Designing a minibinder against a HIT family protein from Erysipelotrichaceae

This site poses a problem of mixed chemistry. Isoleucines, a phenylalanine and a proline offer a greasy surface, but much of it lies among loops that also present charges and polar backbone groups. A binder must cover the hydrocarbon without depriving those polar groups of water and giving them nothing in return.

The target sequence, which may be one domain of the protein: MDCIFCEIANGNIPGKTIYENDEVRVILDINPVSYGHALVLPKTHCDSLLECSEKTRNAVFEAAQKVGRHMEDVLGCDGINVLTNIREGAGQTVNHFHVHLIPRYTKKQKPDQLILEFGENDPMDLDQIASELIIKD

The starting binder, of 86 residues: SKRYRLVLKLPVPGSEDEDEYEENSLSFEEDNLNDLRYFLRVMYMQYGKEFKSKEEYAEYVRKALKEQLPDMDDDVIEELVEELLQ

Every structure described here, and every gain, loss or lack of change, is a computational estimate and not a measurement.

At the start, the binder's first helix supplies most of the contacts, lying against target Ile4, Phe5, Ile8, Ile13, Pro14 and Ile30. Binder Asn34 and Asp35 hydrogen-bond to the backbone of target Thr93 and Ile4 respectively, and binder Arg3 forms a salt bridge with target Asp2. Each design is made from, and compared with, the best so far, called the parent. All edits are to the binder.

Design 1. Leu26 to Tyr is paired with Phe39 to Tyr. Leu26, on the second strand, touches target Ile4, while Phe39, on the first helix, touches target Ile4 and Ile13. The design is predicted to bind worse, and the parent stays. Tyr26 adds contact with target Ile13 and a hydrogen bond to the backbone of target Asp2, and Tyr39 keeps the old partners. Placing hydroxyls against isoleucines may cost more in lost hydration than the new bond repays.

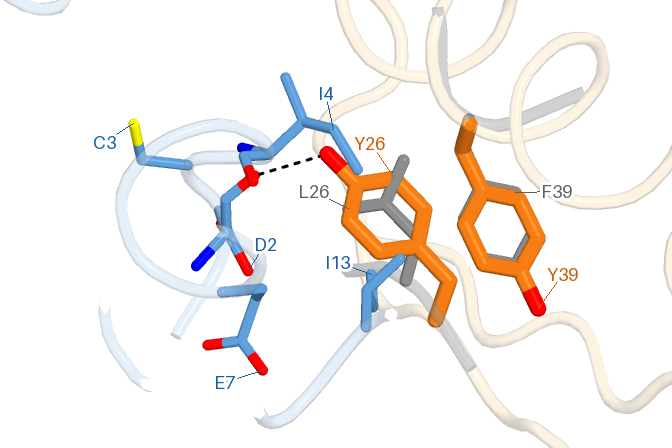
Leu26 to Tyr and Phe39 to Tyr near target Asp2, Ile4 and Ile13, with old side chains gray, new ones orange and target residues blue. The close-ups each come from a single predicted structure, whose polar contacts are dashed; some don't hold up in repeat predictions, and the text doesn't count them.

Design 2. On the first helix, Tyr38 becomes Ile and Met45 becomes Leu. Tyr38 lies against target Ile4, Phe5, Ile8 and Ile30, and Met45 against target Ile30. The result is expected to be a far weaker binder and is dropped. No reliable placement on the target emerges. A short, branched isoleucine probably cannot span the surface that the ring covers, though this pair alone cannot separate the edits.

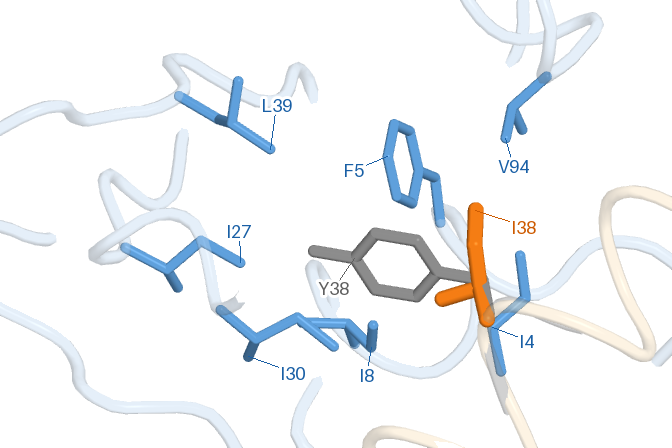
Tyr38 to Ile among target Ile4, Phe5, Ile8 and Ile30.

Design 3. Ser27 to Lys joins Met45 to Leu. Ser27, on the second strand, grazes target Asp2, and Met45 rests on target Ile30. Together the edits are predicted to boost binding, and both enter the parent. The contacts change little: Lys27 only brushes Asp2, and Leu45 stays on Ile30. Attraction between lysine and aspartate, or a less flexible side chain at 45, might help. Leu45 appearing in an improved design points to the Tyr38 edit as the trouble in design 2.

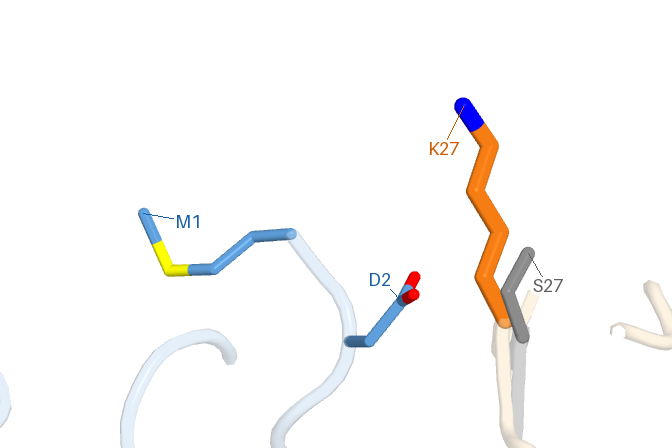
Ser27 to Lys beside target Met1 and Asp2.

Design 4. The edits are Val12 to Ile and Lys27 to Tyr. Val12 sits in a loop without lasting target contact, and Lys27 skims target Asp2. This design is predicted to bind far worse, so neither edit is kept. Its position on the target is uncertain, and the parent's contacts do not explain why.

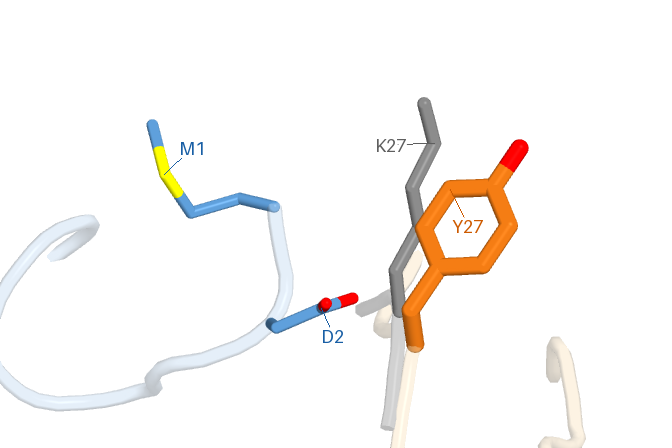
Lys27 to Tyr beside target Met1 and Asp2.

Design 5. Lys27 to Tyr now comes with Gln46 to Phe. Lys27 lightly touches target Asp2, and Gln46, on the first helix, meets target Pro14. The design is expected to be a stronger binder and becomes the parent. Tyr27 settles against Asp2, while Phe46 extends along target Pro14, Gly15 and Lys16. A flat aromatic ring plausibly suits the proline ring and the exposed backbone at glycine, although either edit may contribute. Suspicion for design 4 now falls on Val12 to Ile, perhaps through an effect on the binder's fold.

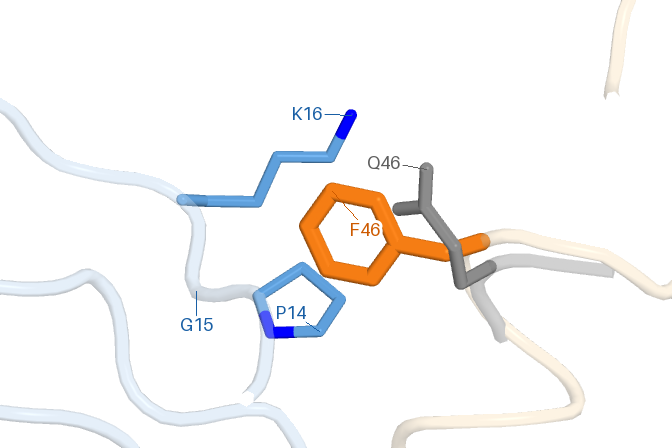
Gln46 to Phe beside target Pro14, Gly15 and Lys16.

Design 6. Tyr27 becomes Leu, Tyr38 becomes Ala and Phe39 becomes Met. Tyr27 contacts target Asp2, Tyr38 covers target Ile4, Phe5, Ile8 and Ile30, and Phe39 meets target Ile4 and Ile13. The combination is predicted to diminish binding greatly and is set aside. The model finds no dependable arrangement of the complex. Alanine would leave much of the greasy patch uncovered, but the other lost rings may matter too.

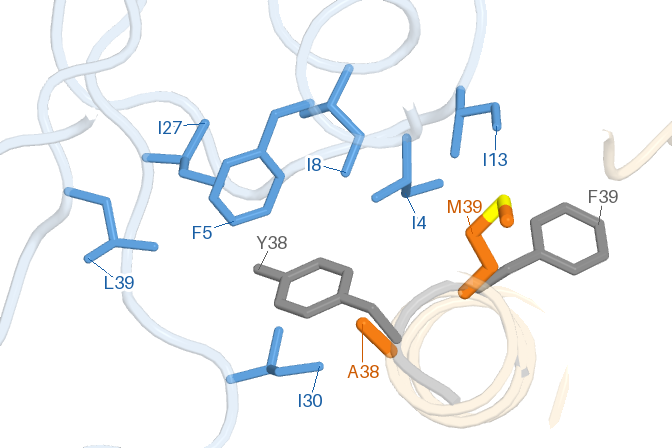
Tyr38 to Ala and Phe39 to Met, overlaid on the parent's pose, near target Ile4, Phe5, Ile8, Ile13 and Ile30.

Design 7. Leu26 to Met accompanies Arg41 to Leu. Leu26 rests on target Ile4, and Arg41, on the first helix, on target Ile30. The prediction is that this design binds worse, leaving the parent in place. Met26 spreads over target Cys3, Ile4, Glu7 and Ile13, and Leu41 keeps Ile30, but binder Tyr27 loses its packing with target Asp2. The longer methionine may displace its neighbor, or the arginine's charge may be missed.

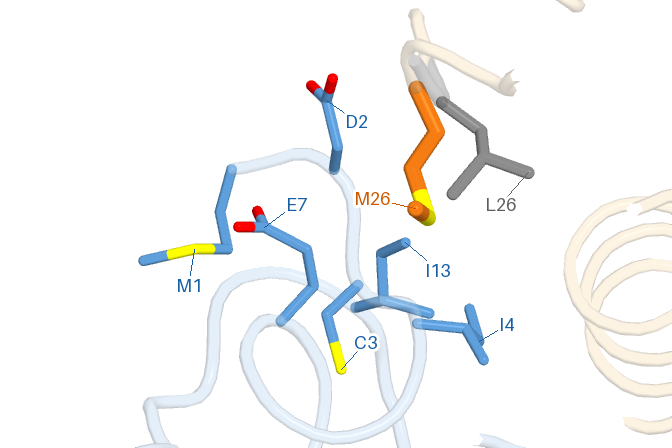
Leu26 to Met near target Cys3, Ile4, Glu7 and Ile13.

Design 8. Here Ser25 changes to Val, Tyr38 to Phe and Phe46 to Trp. Ser25, on the second strand, grazes target Ile13; Tyr38 occupies the patch around target Phe5; Phe46 follows target Pro14 to Lys16. A far weaker binder is expected, and the edits are discarded. No convincing complex is modelled. The missing hydroxyl at 38, the bulkier ring at 46 or the branching at 25 could each be responsible.

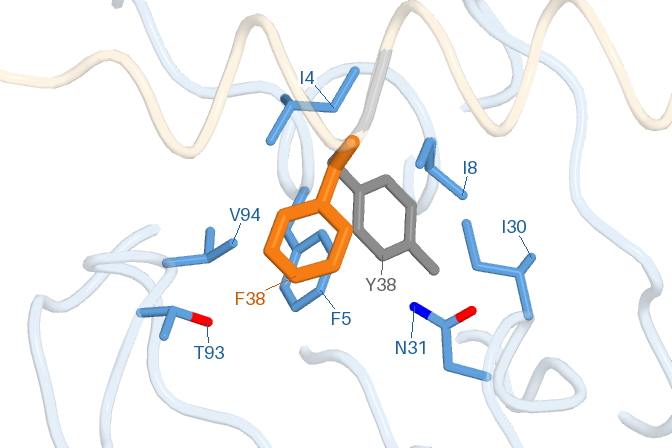
Tyr38 to Phe, overlaid on the parent's pose, near target Ile4, Phe5, Ile30 and Thr93.

Design 9. This design combines Leu26 to Tyr, Asp35 to Met and Phe46 to Tyr. Leu26 and Asp35 both touch target Ile4, with Asp35 also hydrogen-bonding to its backbone, and Phe46 lies along target Pro14 to Lys16. It is predicted to bind far worse and is not kept. The binder has no well-defined docking position. Methionine cannot replace the carboxylate's hydrogen bond, which is one plausible cause, though Tyr26 also featured in the setback of design 1.

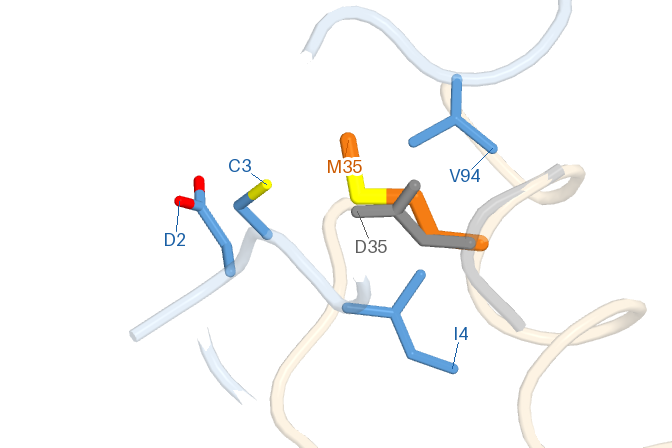
Asp35 to Met beside target Asp2, Cys3, Ile4 and Val94.

Design 10. Along the first helix, Arg41 becomes Leu, Val42 becomes Ile and Phe46 becomes Tyr. Arg41 and Val42 touch target Ile30, and Phe46 covers target Pro14 to Lys16. These edits are predicted to diminish binding sharply, so the parent remains. Leu41 stays on Ile30, Ile42 shifts to target Ile8, Ile13 and Pro14, and Tyr46 adds hydrogen bonds to the backbone of target Gly15 and Lys16. These attractive-looking contacts do not explain the loss. Leu41 and Tyr46 have each appeared in an earlier unfavorable design, but neither is isolated.

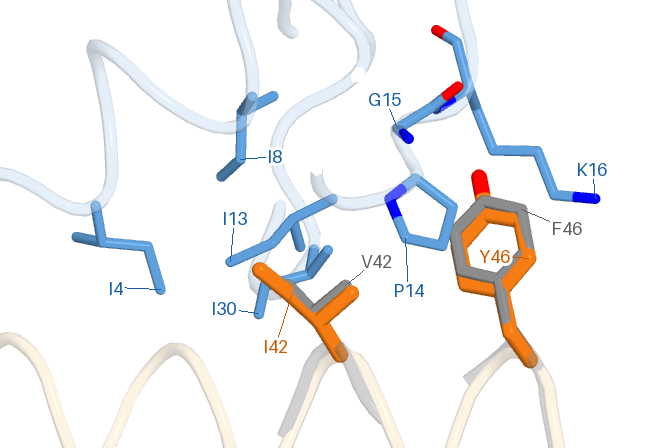
Val42 to Ile and Phe46 to Tyr near target Ile8, Ile13, Pro14, Gly15 and Lys16.

Design 11. Tyr38 to Phe comes with Phe39 to Ile and Arg41 to Asn. Tyr38 and Phe39 share target Ile4 and between them reach target Phe5, Ile8, Ile13 and Ile30, which Arg41 also touches. The design is expected to be a much weaker binder and is dropped. Its placement cannot be trusted. Each edit makes a side chain smaller, so together they may leave the interface underfilled.

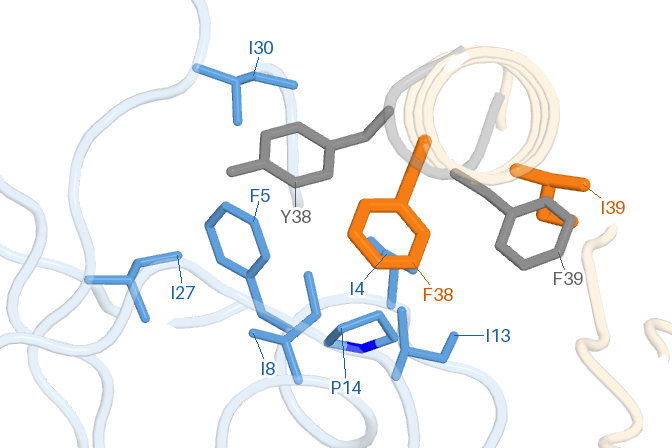
Tyr38 to Phe and Phe39 to Ile, overlaid on the parent's pose, near target Ile4, Phe5, Ile8 and Ile13.

Design 12. Tyr38 changes to Met, Phe39 to Asn and Val42 to Glu. The two rings cover the patch around target Ile4, and Val42 touches target Ile30. Binding is predicted to be far worse, and the parent is retained. No credible pose results. Removing both rings while bringing an amide and a charge toward hydrocarbon probably trades good packing for costly dehydration.

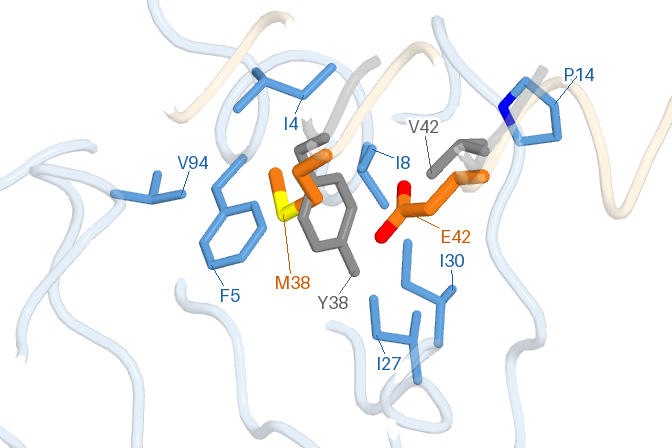
Tyr38 to Met and Val42 to Glu, overlaid on the parent's pose, near target Ile4, Phe5, Pro14 and Ile30.

Design 13. The edits are Asp17 to Ser, Val42 to Asn and Leu45 to Phe. Asp17, in a loop, has no persistent target contact; Val42 touches target Ile30; Leu45 by now touches target Lys16 as well as Ile30. This design is predicted to bind better, and all three edits pass into the new parent. Ser17 remains off the interface, Asn42 hydrogen-bonds to the backbone of target Pro14, and Phe45 lies on Ile30, while binder Met43 loses contact with Pro14. A small neutral amide can satisfy the proline's carbonyl while the ring covers the isoleucine. That division of labor may explain the gain, but no single edit can be credited.

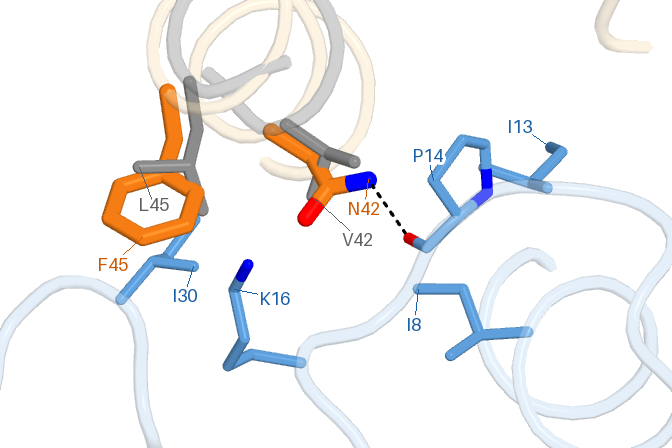
Val42 to Asn and Leu45 to Phe near target Pro14, Lys16 and Ile30.

Design 14. Tyr27 becomes Met and Tyr38 becomes Arg. Tyr27 leans on target Asp2, and Tyr38 on target Ile4, Phe5, Ile8 and Ile30. The pair is predicted to diminish binding severely and is not carried forward. The modelled complex is unreliable. Arginine would put a charge into a hydrocarbon pocket, which seems the likelier cause.

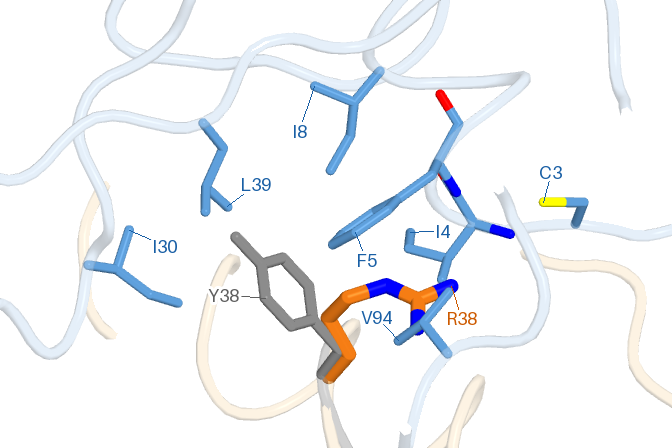
Tyr38 to Arg, overlaid on the parent's pose, among target Ile4, Phe5, Ile8 and Ile30.

Design 15. On the second strand, Asn24 to Trp is paired with Tyr27 to Asn. Asn24 skims target Asn12, Ile13 and Pro14, and Tyr27 rests on target Asp2. The design is predicted to bind about as well as the parent, which stays. Trp24 sits more fully against the same loop and binder Met43 regains target Pro14, but Asn27 only grazes Asp2. Gains and losses may cancel, or these peripheral contacts may matter little.

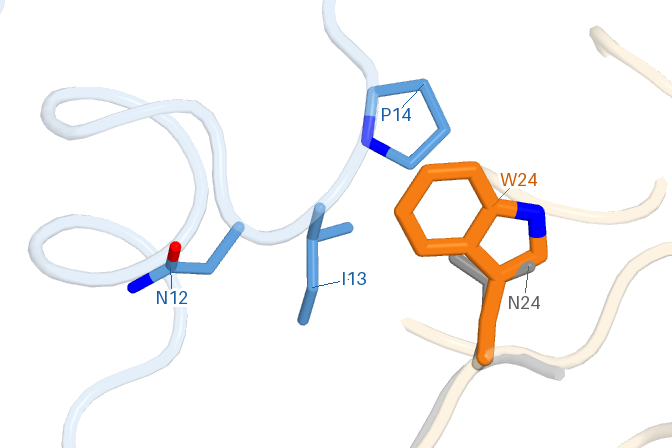
Asn24 to Trp beside target Asn12, Ile13 and Pro14.

Design 16. Phe28 changes to Tyr and Asn34 to Ser. Phe28, on the second strand, makes no regular target contact, while Asn34 touches target Thr93 and hydrogen-bonds to its backbone. A weaker binder is expected, so the parent stands. Ser34 preserves both interactions, and Tyr28 stays off the target. Binder Asp35 gains contact with target Cys3 and binder Tyr47 with target Pro14, and binder Glu29 is no longer close to the like charge of target Asp2. None of this accounts for the decline.

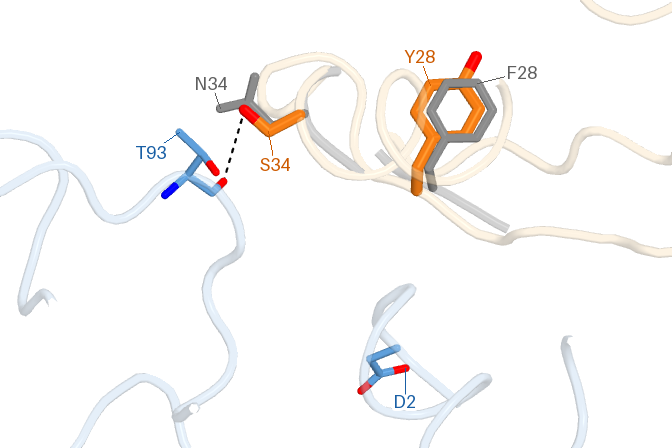
Asn34 to Ser and Phe28 to Tyr, with target Asp2 and Thr93.

Design 17. Arg3 becomes Met, Glu29 becomes Ile and Tyr38 becomes Phe. Arg3, on the first strand, packs and forms a salt bridge with target Asp2; Glu29 sits near that same acid; Tyr38 covers the patch around target Phe5. The design is predicted to bind far worse and is discarded. No trustworthy pose is found. Any relief of repulsion may be outweighed by losing the salt bridge. Phe38 has also accompanied a large loss each time it appears, hinting that the hydroxyl matters, although no hydrogen bond from it to the target is identified.

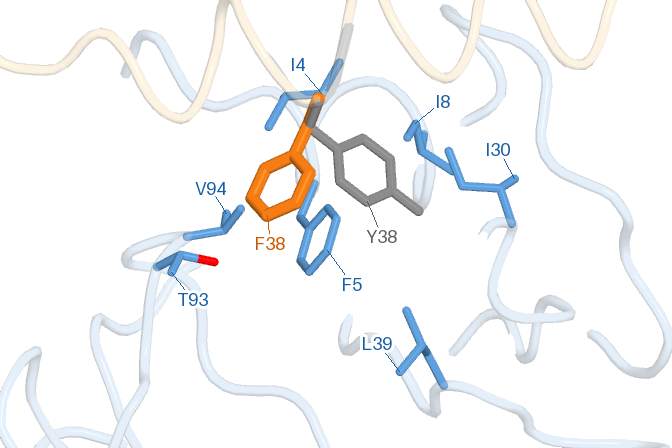
Tyr38 to Phe, overlaid on the parent's pose, near target Ile4, Phe5, Ile30 and Val94.

The best design overall is design 13, which has a confidently modelled interface and is predicted to bind far better than the start. Its net edits are Asp17 to Ser, Ser27 to Tyr, Val42 to Asn, Met45 to Phe and Gln46 to Phe.

Its sequence: SKRYRLVLKLPVPGSESEDEYEENSLYFEEDNLNDLRYFLRNMYFFYGKEFKSKEEYAEYVRKALKEQLPDMDDDVIEELVEELLQ

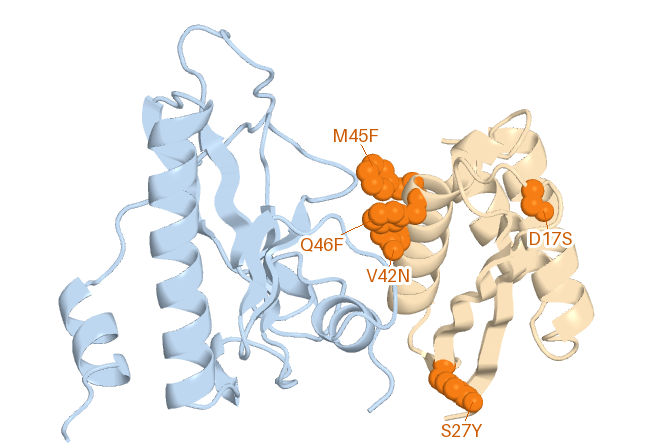
The final complex, with the target pale blue, the binder pale orange and side chains that differ from the start as orange spheres.

For this target, the predictions favor a helix that lays aromatic rings on the hydrophobic surface. Binder Tyr38 appears central, covering target Ile4, Phe5, Ile8 and Ile30. Every design replacing it is predicted to bind far worse, though each carries other edits too. Beside it, the favored binder residues are Phe39 and Leu26 on target Ile4, Phe45 and Arg41 on target Ile30, and Phe46 along target Pro14 to Lys16.

Around these, the predictions favor compact polar side chains that meet the target's backbone: binder Asn34 at Thr93, Asp35 at Ile4 and Asn42 at Pro14. Binder Arg3 supplies a counter-charge for target Asp2, while binder position 27 seems more tolerant. The edits to avoid, on this computed evidence, are those that shrink the central rings, put charge into the greasy patch or remove the polar anchors. Extra hydroxyls or bulk also deserve caution, since designs 1, 7 and 10 all gain contacts and are still predicted to bind worse.